A minibinder against a Weeksellaceae cupin domain

A phenylalanine in a loop of the target, a cupin domain-containing protein from Weeksellaceae, adjoins a patch of valine and leucine side chains on neighbouring strands. Polar and charged residues border this patch, which faces a helical minibinder of 87 residues.

Target: MNILKYTDFFKDRPSVFQIKKTATQQQLAVALGQGAVLEKQNFSESTTLIMLKGEIKFSLPDVDLTFTELDFYEIPIDVEHEITGVEKENLFLIIKEMNNEPDNDLL

Starting binder: DEEARRLAYNLMQLVYIYSEDQLVRYFRRLSGDRARRRRDAREAMRAADAIDERYRRHGKGEDARLYDREALARYRAVLERILGEAQ

The two are predicted to dock like this:
């Protein structure tokens, strides 16, 4: 299977493909065309970003970071961030560690 | 027409990264006019129905790996919020 068959590089919106979801992990592929934005948000889960292709600008409250092929970054928990595609085709993974606390029915 | 279906499918997949509240705000920015937004939401709901029908008719095949009942349900919930705001 190939991620590029299930994503598109739009200039005006993200393209997202869920590779896998388990009880403990969610794996997403995100594609951004040039100037496309993954809107400002935060994640409460431990999250790793892994660059696969192109270049992105990763905006934090006080600094902009640039990621290129094979860079990886642990997104700070509960910190607002925004991602902008820099090249024509920008592709990265988002790997979230899901909350693994037991269900309420265990207590 | 095929391009419109692909766009509708792409918007549905945003449920994986955006919350329902974010998606509602996102749809509001795409269509500032409430009447247009409601029309677009009705068209998106029909596209979601077409995805469900395609899955039921074929069961498997190329569409099977893209079929996610929970994602479709979250997307429909967003669309229902858009359709309900006209009161």
């Amino acid at each position: 299977m190939n991620i590029l068959k299930y994503t598109d590089f739009f200039k005006d919106r993200p393209s997202v493909f869920q590779i896998k979801k388990t009880a403990t992990q969610q794996q997403l592929a995100v594609a951004l065309g040039q100037g496309a934005v993954l809107e400002k948000q935060n994640f409460s889960e431990s999250t790793t970003l892994i660059m696969l292709k192109g270049e992105i600008k990763f905006s934090l409250p006080d600094v902009d970071l640039t990621f290129t092929e094979l860079d990886f970054y642990e997104i700070p928990i509960d910190v607002e961030h925004e991602i902008t595609g820099v090249e024509k085709e920008n592709l990265f993974l988002i790997i979230k560690e899901m909350n693994n606390e037991p269900d309420n029915d265990l207590l | 027409d095929e391009e419109a279906r692909r766009l509708a499918y792409n918007l549905m997949q945003l449920v994986y990264i955006y919350s329902e509240d974010q998606l509602v705000r996102y749809f509001r920015r795409l269509s500032g006019d409430r009447a247009r937004r409601r029309r677009d939401a009705r068209e998106a709901m029909r596209a979601a129905d077409a995805i469900d029908e395609r899955y039921r008719r074929h069961g498997k095949g190329e569409d099977a790996r893209l079929y996610d009942r929970e994602a479709l349900a979250r997307y429909r919930a967003v669309l229902e919020r858009i359709l309900g705001e006209a009161q």

All structures and binding outcomes here are computational estimates, and none has been measured. Replacements are always in the binder, and each variant is compared with the baseline, the best design up to that point.

The first variant is Leu7Phe/Tyr16Arg/Leu66Lys. Leu7 grazes target Arg13, Tyr16 lies against target Val16, Gln18 and Leu28, and Leu66 rests on target Tyr6. The variant comes out far behind in the prediction, with no reliable binding geometry. A positive charge beside a partly nonpolar patch may be costly, but the three effects cannot be separated.

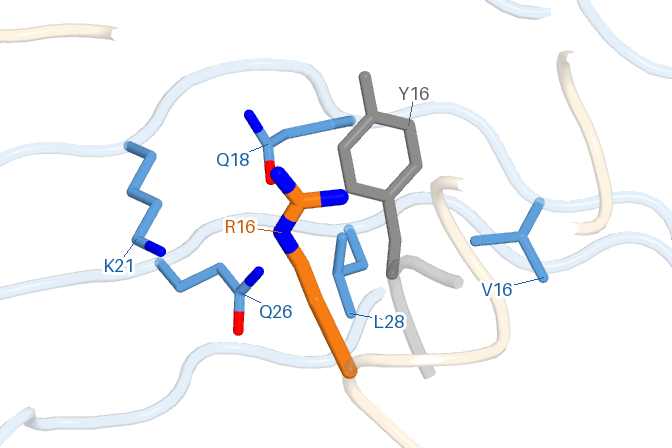
Tyr16Arg near target Val16, Gln18 and Leu28, with the old side chain gray, the new one orange and the target's residues blue. Throughout, dashed lines are the polar contacts of just the one model drawn; the description keeps to bonds found in a majority of the models.

Leu14Tyr/Tyr18Thr/Arg29Lys alters the leucine on target Pro14, the arginine paired with target Glu39, and a tyrosine that covers target Leu38, Glu39 and Gln41 while hydrogen bonding to the Glu39 backbone. It is predicted to be very harmful, and the binder cannot be placed with confidence. Lysine keeps the charge, so suspicion falls more on the changes of size at 14 and 18.

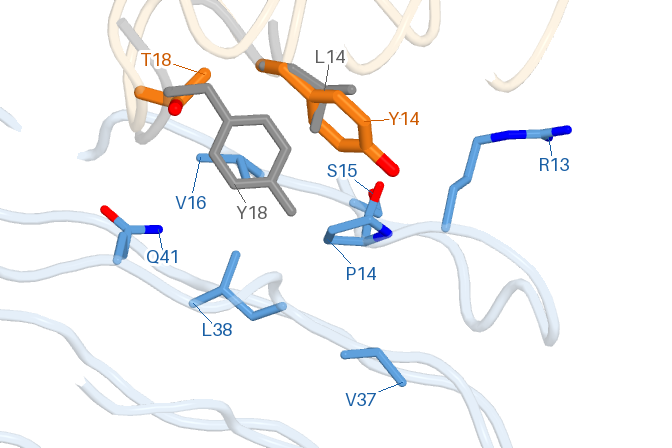
Tyr18Thr and Leu14Tyr beside target Pro14, Val16, Leu38 and Gln41.

Ile17Pro replaces a side chain in the first helix that nestles among target Val16, Leu28, Leu38 and Phe43. This is expected to hurt badly, and no dependable complex emerges. Proline lacks both the reach of isoleucine and a backbone NH, so it probably leaves the nonpolar patch underfilled and distorts the end of the helix.

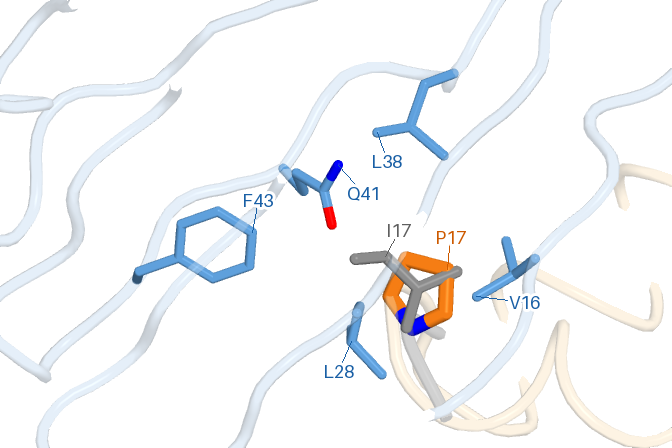
Ile17Pro among target Val16, Leu28, Leu38 and Phe43.

Leu7Ser/Tyr16Ser/Leu66Met returns to the residues facing target Arg13, the target patch around Leu28, and target Tyr6. It is predicted to be harmless but no real gain, so the baseline stands. Ser7 hydrogen bonds to target Arg13, Ser16 hydrogen bonds to target Gln26 while still touching Leu28, and Met66 stays on target Tyr6. Position 16 apparently can do without a ring, perhaps because polar contacts compensate.

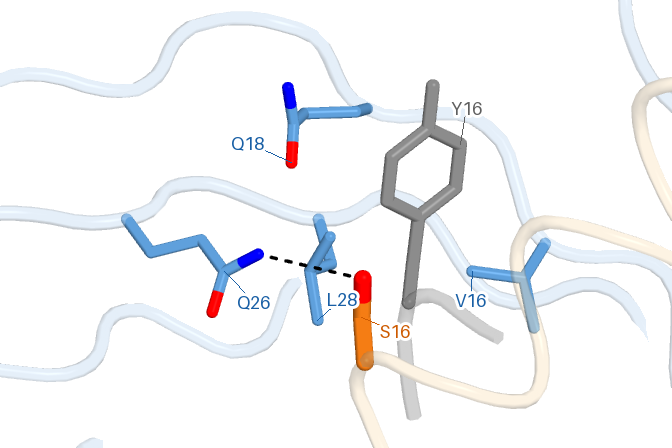
Tyr16Ser with target Val16, Gln18, Gln26 and Leu28.

Tyr18His puts a smaller ring in place of the one spanning target Leu38, Glu39 and Gln41. It comes out behind in the prediction, and its position on the target is uncertain. Histidine is shorter and more polar, and may be unable to cover the leucine and reach the Glu39 backbone at once.

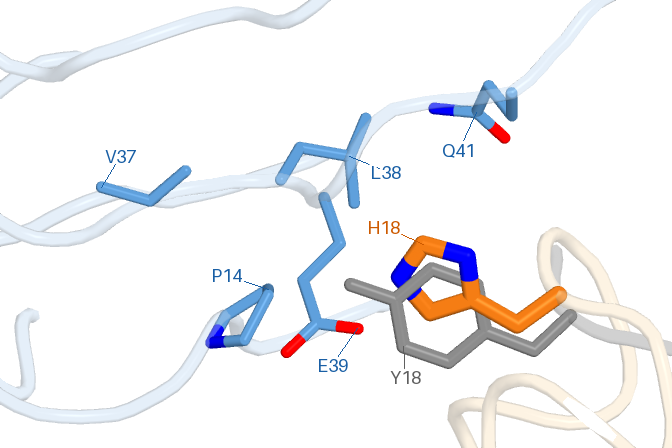
Tyr18His next to target Leu38, Glu39 and Gln41.

In Tyr16His/Tyr26Leu/Leu66Arg, the outgoing residues touch, respectively, target Val16, Gln18 and Leu28, target Glu39, and target Tyr6. The variant comes out ahead in the prediction and becomes the baseline. His16 hydrogen bonds to target Gln18 and keeps contact with Leu28, Leu26 lies on target Arg13, and Arg66 remains against target Tyr6. Binder Arg25 takes over the salt bridge to target Glu39 from Arg29, which now bonds to the backbone of target Asp12. Histidine plausibly suits the polar rim of the patch, although the credit belongs to the set.

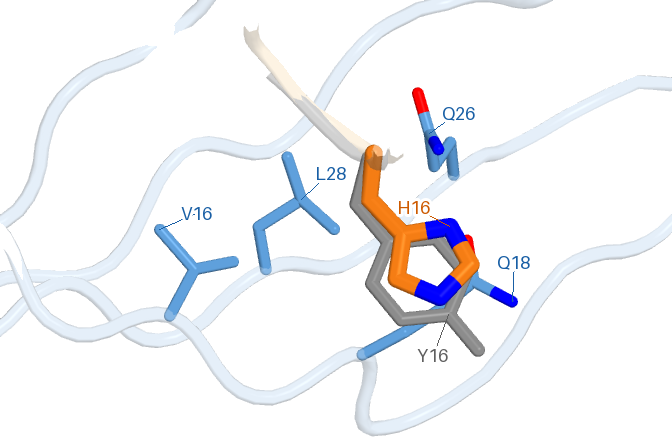
Tyr16His with target Val16, Gln18, Gln26 and Leu28.

Val15Ala/Leu30Val/Ala86Leu changes two residues with no lasting target contact, along with Leu30, which leans on target Asp12 and Arg13. The combination is predicted to be helpful, and all three are carried forward. Ala15 and Leu86 remain off the interface, and Val30 only brushes its neighbours on the target. Binder Gln13, however, gains contact with target Val16 and Phe17 and a hydrogen bond to the Gln18 backbone. Some contacts elsewhere lapse, so the benefit may come from a small reseating of the first helix.

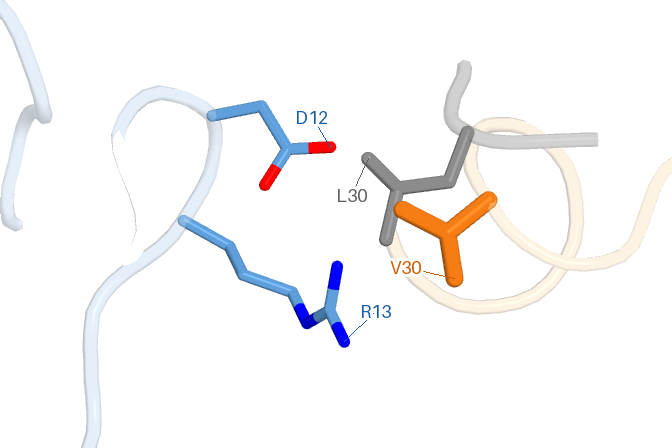
Leu30Val opposite target Asp12 and Arg13.

Next is Tyr18Leu/Arg25Lys/Arg29Lys. Tyr18 holds target Leu38 and Glu39, Arg25 now only skims target Glu39, and Arg29 bonds to the target Asp12 backbone. The set is expected to hurt severely, leaving no credible arrangement of the two chains. Both charges survive, so a likely cause is that leucine offers neither the flat ring nor the hydroxyl of tyrosine.

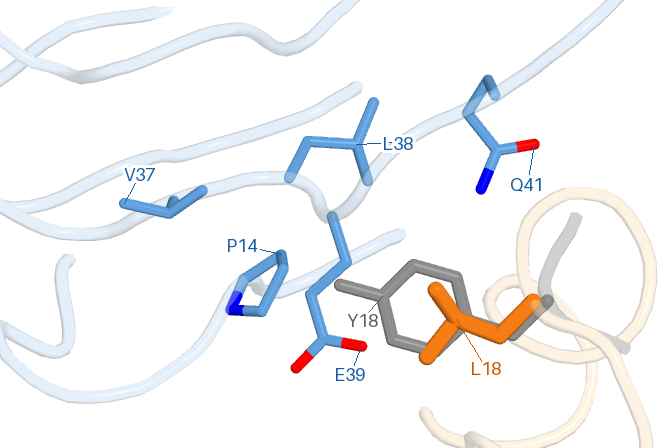
Tyr18Leu near target Pro14, Leu38 and Glu39.

Leu14Tyr is then tried alone, at a position now touching target Pro14 and Val16. The prediction puts it far behind, without a trustworthy complex. The space probably fits leucine closely and cannot take a long ring with a polar tip. This replacement could by itself account for the earlier result with Leu14Tyr/Tyr18Thr/Arg29Lys.

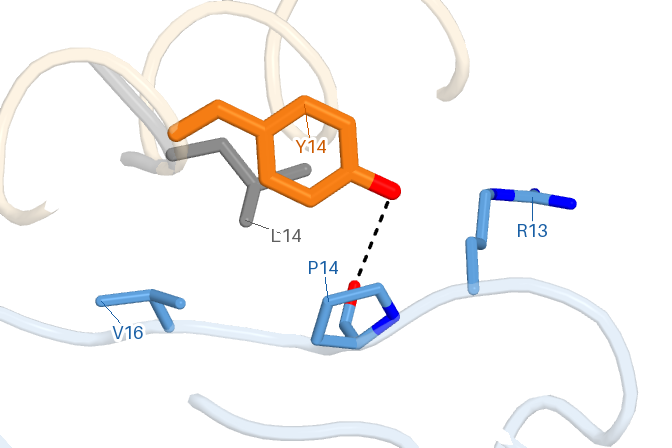
Leu14Tyr beside target Arg13, Pro14 and Val16.

Tyr18Val/Gln22Val/Glu70Gly affects the tyrosine on target Leu38 and Glu39, a glutamine bonded to the backbone of target Lys40, and a glutamate that just reaches target Lys21. It is predicted to be strongly harmful, and the docking is unresolved. Valine side chains cannot hydrogen bond, so two links to adjacent stretches of target backbone are presumably lost together.

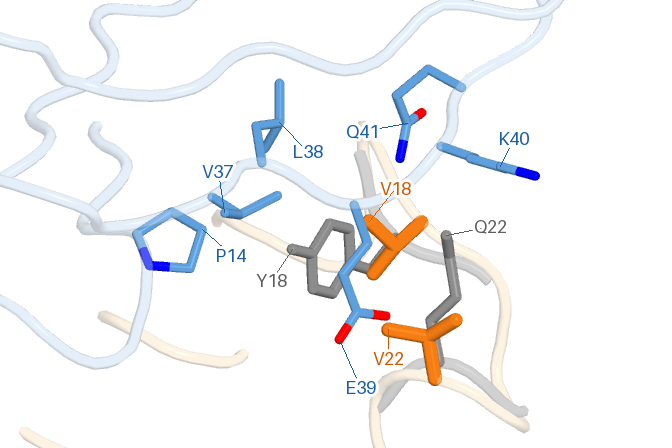
Tyr18Val and Gln22Val along target Leu38, Glu39 and Lys40.

In Tyr9Lys/Tyr18Glu/Glu70Asp, the original Tyr9 bonds to the backbone of target Tyr6, Tyr18 bonds to that of target Glu39, and Glu70 is in marginal contact with target Lys21. This variant falls far behind in the prediction and has no convincing binding mode. Besides the loss of two rings, a carboxylate next to target Glu39 may be repelled.

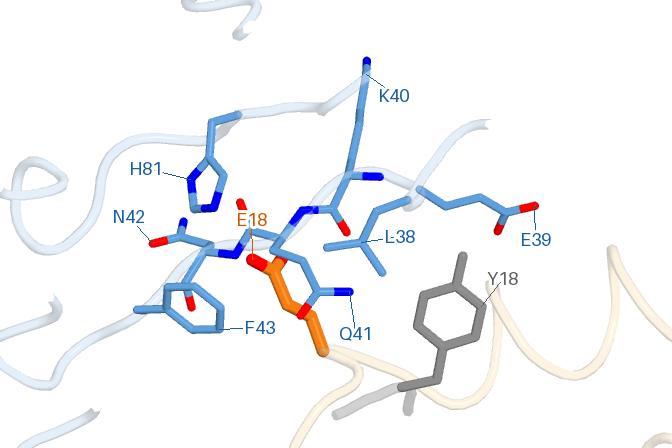
Tyr18Glu near target Leu38, Glu39, Gln41 and Phe43.

His16Tyr/Ile17Leu/Leu26Tyr restores two starting tyrosines and swaps isoleucine for its isomer. Beforehand, His16 bonds to target Gln18, Ile17 sits on target Leu28 and Phe43, and Leu26 on target Arg13. The change is expected to hurt greatly. Leu17 does touch target Val16, Leu28, Leu38 and Phe43, but Tyr16 lacks the hydrogen bond to target Gln18, and Tyr26 scarcely meets target Arg13. Binder Gln13 also loses target Phe17 and its backbone bond. Wider nonpolar contact seems not to make up for these losses, though Leu17 is never tested alone.

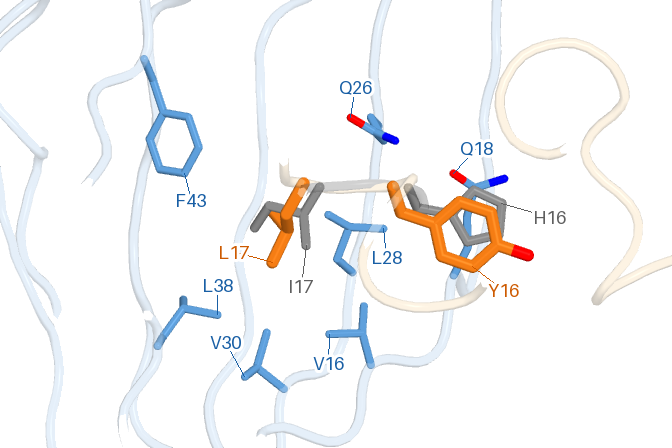
Ile17Leu and His16Tyr with target Val16, Gln18, Leu28, Leu38 and Phe43.

Ile17Asn/Gln22His/Arg65Val involves the isoleucine on target Leu28 and Phe43, the glutamine bonded to the target Lys40 backbone, and an arginine with no regular partner on the target. It is predicted to be very harmful, and no clear complex forms in the model. An amide is costly to strip of water and bury among hydrocarbons, which makes Asn17 the leading suspect.

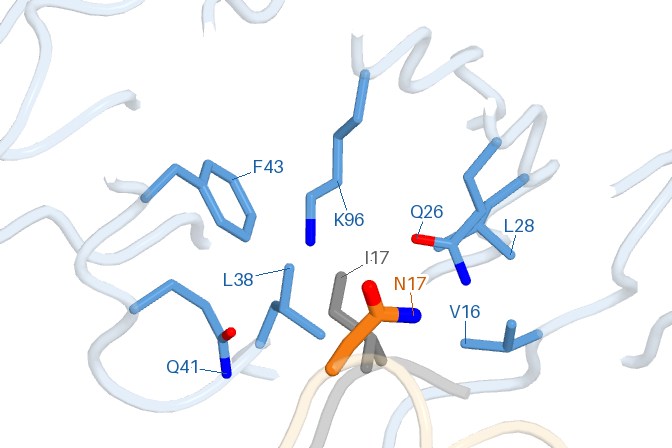
Ile17Asn facing target Leu28, Leu38 and Phe43.

Leu14Phe/Arg29Tyr/Arg65Ile replaces the leucine against target Pro14 and Val16, the arginine at the target Asp12 backbone, and the unengaged Arg65. It comes out far behind in the prediction, with the binder's placement in doubt. Phenylalanine has no hydroxyl, so the result is consistent with bulk being the difficulty at 14, although the other replacements may contribute.

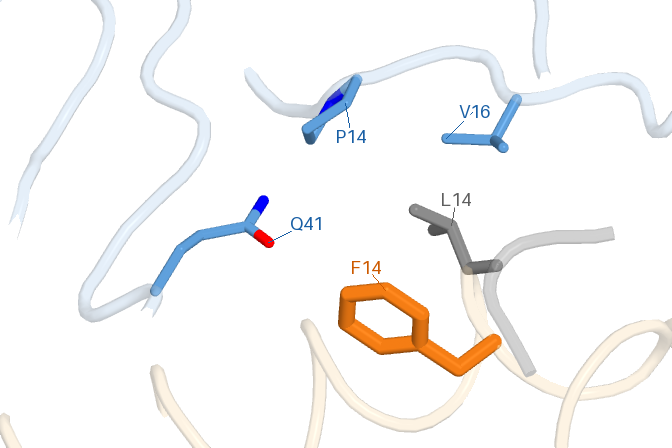
Leu14Phe beside target Pro14, Val16 and Gln41.

Ala41Leu enlarges a residue in the third helix that has no persistent contact with the target. It is expected to help, and joins the baseline. Leu41 also stays clear of the target, while binder Tyr18 gains a hydrogen bond to the target Val37 backbone and binder Asp68 loses one to target Gln18. The contacts do not readily explain the gain; firmer packing within the binder is one possibility.

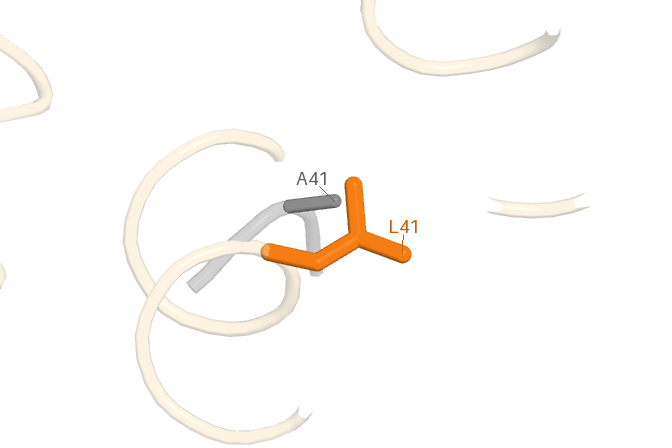
Ala41Leu, with no target residue near enough to be drawn.

Gln13Leu/Ile17His/Tyr18Asn changes three closely spaced residues. Gln13 touches target Val16 and Phe17 and bonds to the Gln18 backbone, Ile17 meets target Leu28, Leu38 and Phe43, and Tyr18 covers target Pro14, Leu38 and Glu39 while bonding to the Val37 and Glu39 backbone. The variant is predicted to be severely harmful and yields no reliable structure for the pair. It probably mismatches the surface twice, with hydrocarbon where a hydrogen bond was and polar groups over the nonpolar patch.

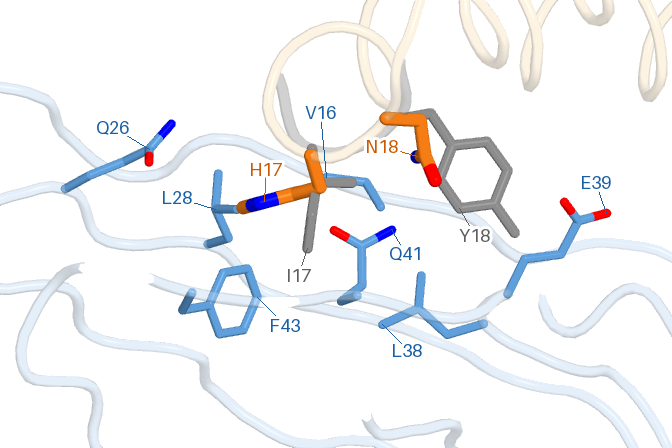
Ile17His and Tyr18Asn near target Leu28, Leu38, Glu39 and Phe43.

Gln13Phe/His16Leu/Tyr18Leu replaces the two residues that hydrogen bond to target Gln18, and the tyrosine bonded to target Val37 and Glu39. The prediction leaves it far behind, with no settled docking. None of the new side chains can form those bonds, which suggests that added hydrophobicity is a poor substitute for them.

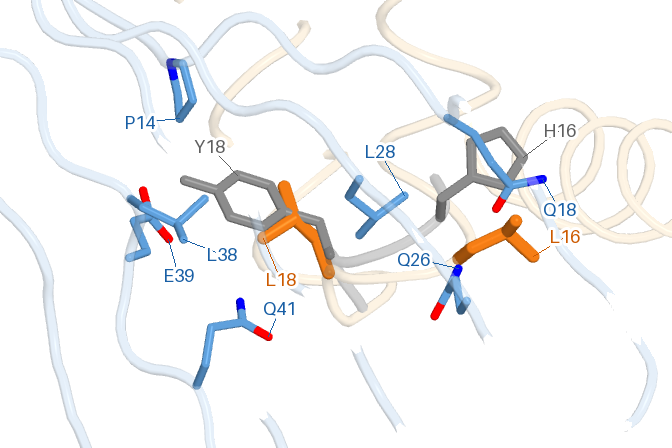
Tyr18Leu and His16Leu with target Gln18, Leu28, Leu38 and Glu39.

In Leu7Ile/Asp68Glu/Arg69Asn, Leu7 starts in light contact with target Arg13, Asp68 forms a salt bridge with target Lys21, and Arg69 has no steady contact. Conservative as two of these replacements look, the set is expected to hurt a great deal. Ile7 and Asn69 change little locally, but Glu68 bonds to target Gln18 instead of Lys21, and binder Gln13 loses its hold on target Val16, Phe17 and Gln18. The longer acid may reach a different partner and unsettle the neighbouring contacts.

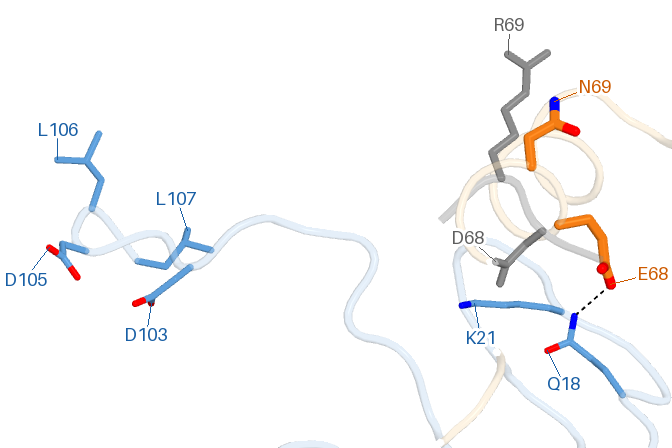
Asp68Glu and Arg69Asn near target Gln18 and Lys21.

Tyr18Lys exchanges the ring lying on target Pro14, Leu38 and Glu39 for a flexible cation. It is predicted to be highly harmful, and no confident complex results. Lysine could in principle pair with target Glu39, but the site seems to depend more on a broad ring and well-placed hydrogen bonds to the backbone.

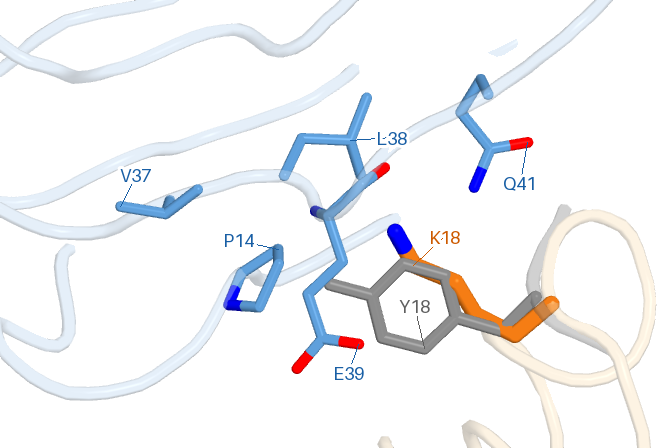
Tyr18Lys next to target Pro14, Val37, Leu38 and Glu39.

The best design overall is the baseline completed by Ala41Leu, which carries Val15Ala/Tyr16His/Tyr26Leu/Leu30Val/Ala41Leu/Leu66Arg/Ala86Leu. It comes out far ahead of the start in the prediction, and its interface is modelled with confidence.

Final binder: DEEARRLAYNLMQLAHIYSEDQLVRLFRRVSGDRARRRRDLREAMRAADAIDERYRRHGKGEDARRYDREALARYRAVLERILGELQ

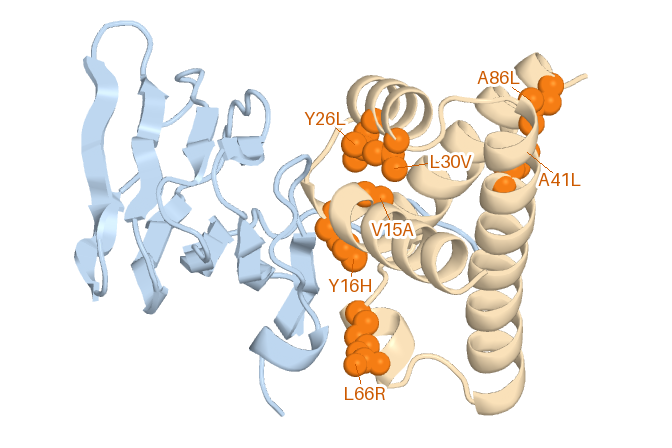
The final complex, with the target pale blue, the binder pale orange and side chains that differ from the start as orange spheres.

For this target, the predictions favor a compact nonpolar centre surrounded by hydrogen bonds. Binder positions 14, 17 and 18 appear to carry the interface: leucine at 14 against target Pro14 and Val16, isoleucine at 17 against target Leu28, Leu38 and Phe43, and tyrosine at 18 to cover target Leu38 and bond to the Val37 and Glu39 backbone. Single replacements support each of these choices.

On less direct evidence, the predictions favor Gln13 and His16 at target Gln18, Gln22 at the target Lys40 backbone, and the short acid Asp68 at target Lys21. The best design also sets Arg25 against target Glu39, Arg29 at the target Asp12 backbone, and Leu26 and Val30 along target Arg13. Positions 7, 16 and 66 allow some variation, and residues away from the interface can matter too. The changes to avoid are aromatic rings at 14, proline or polar groups at 17, any of the tested substitutes for Tyr18, and purely nonpolar side chains where the binder hydrogen bonds to the target's backbone.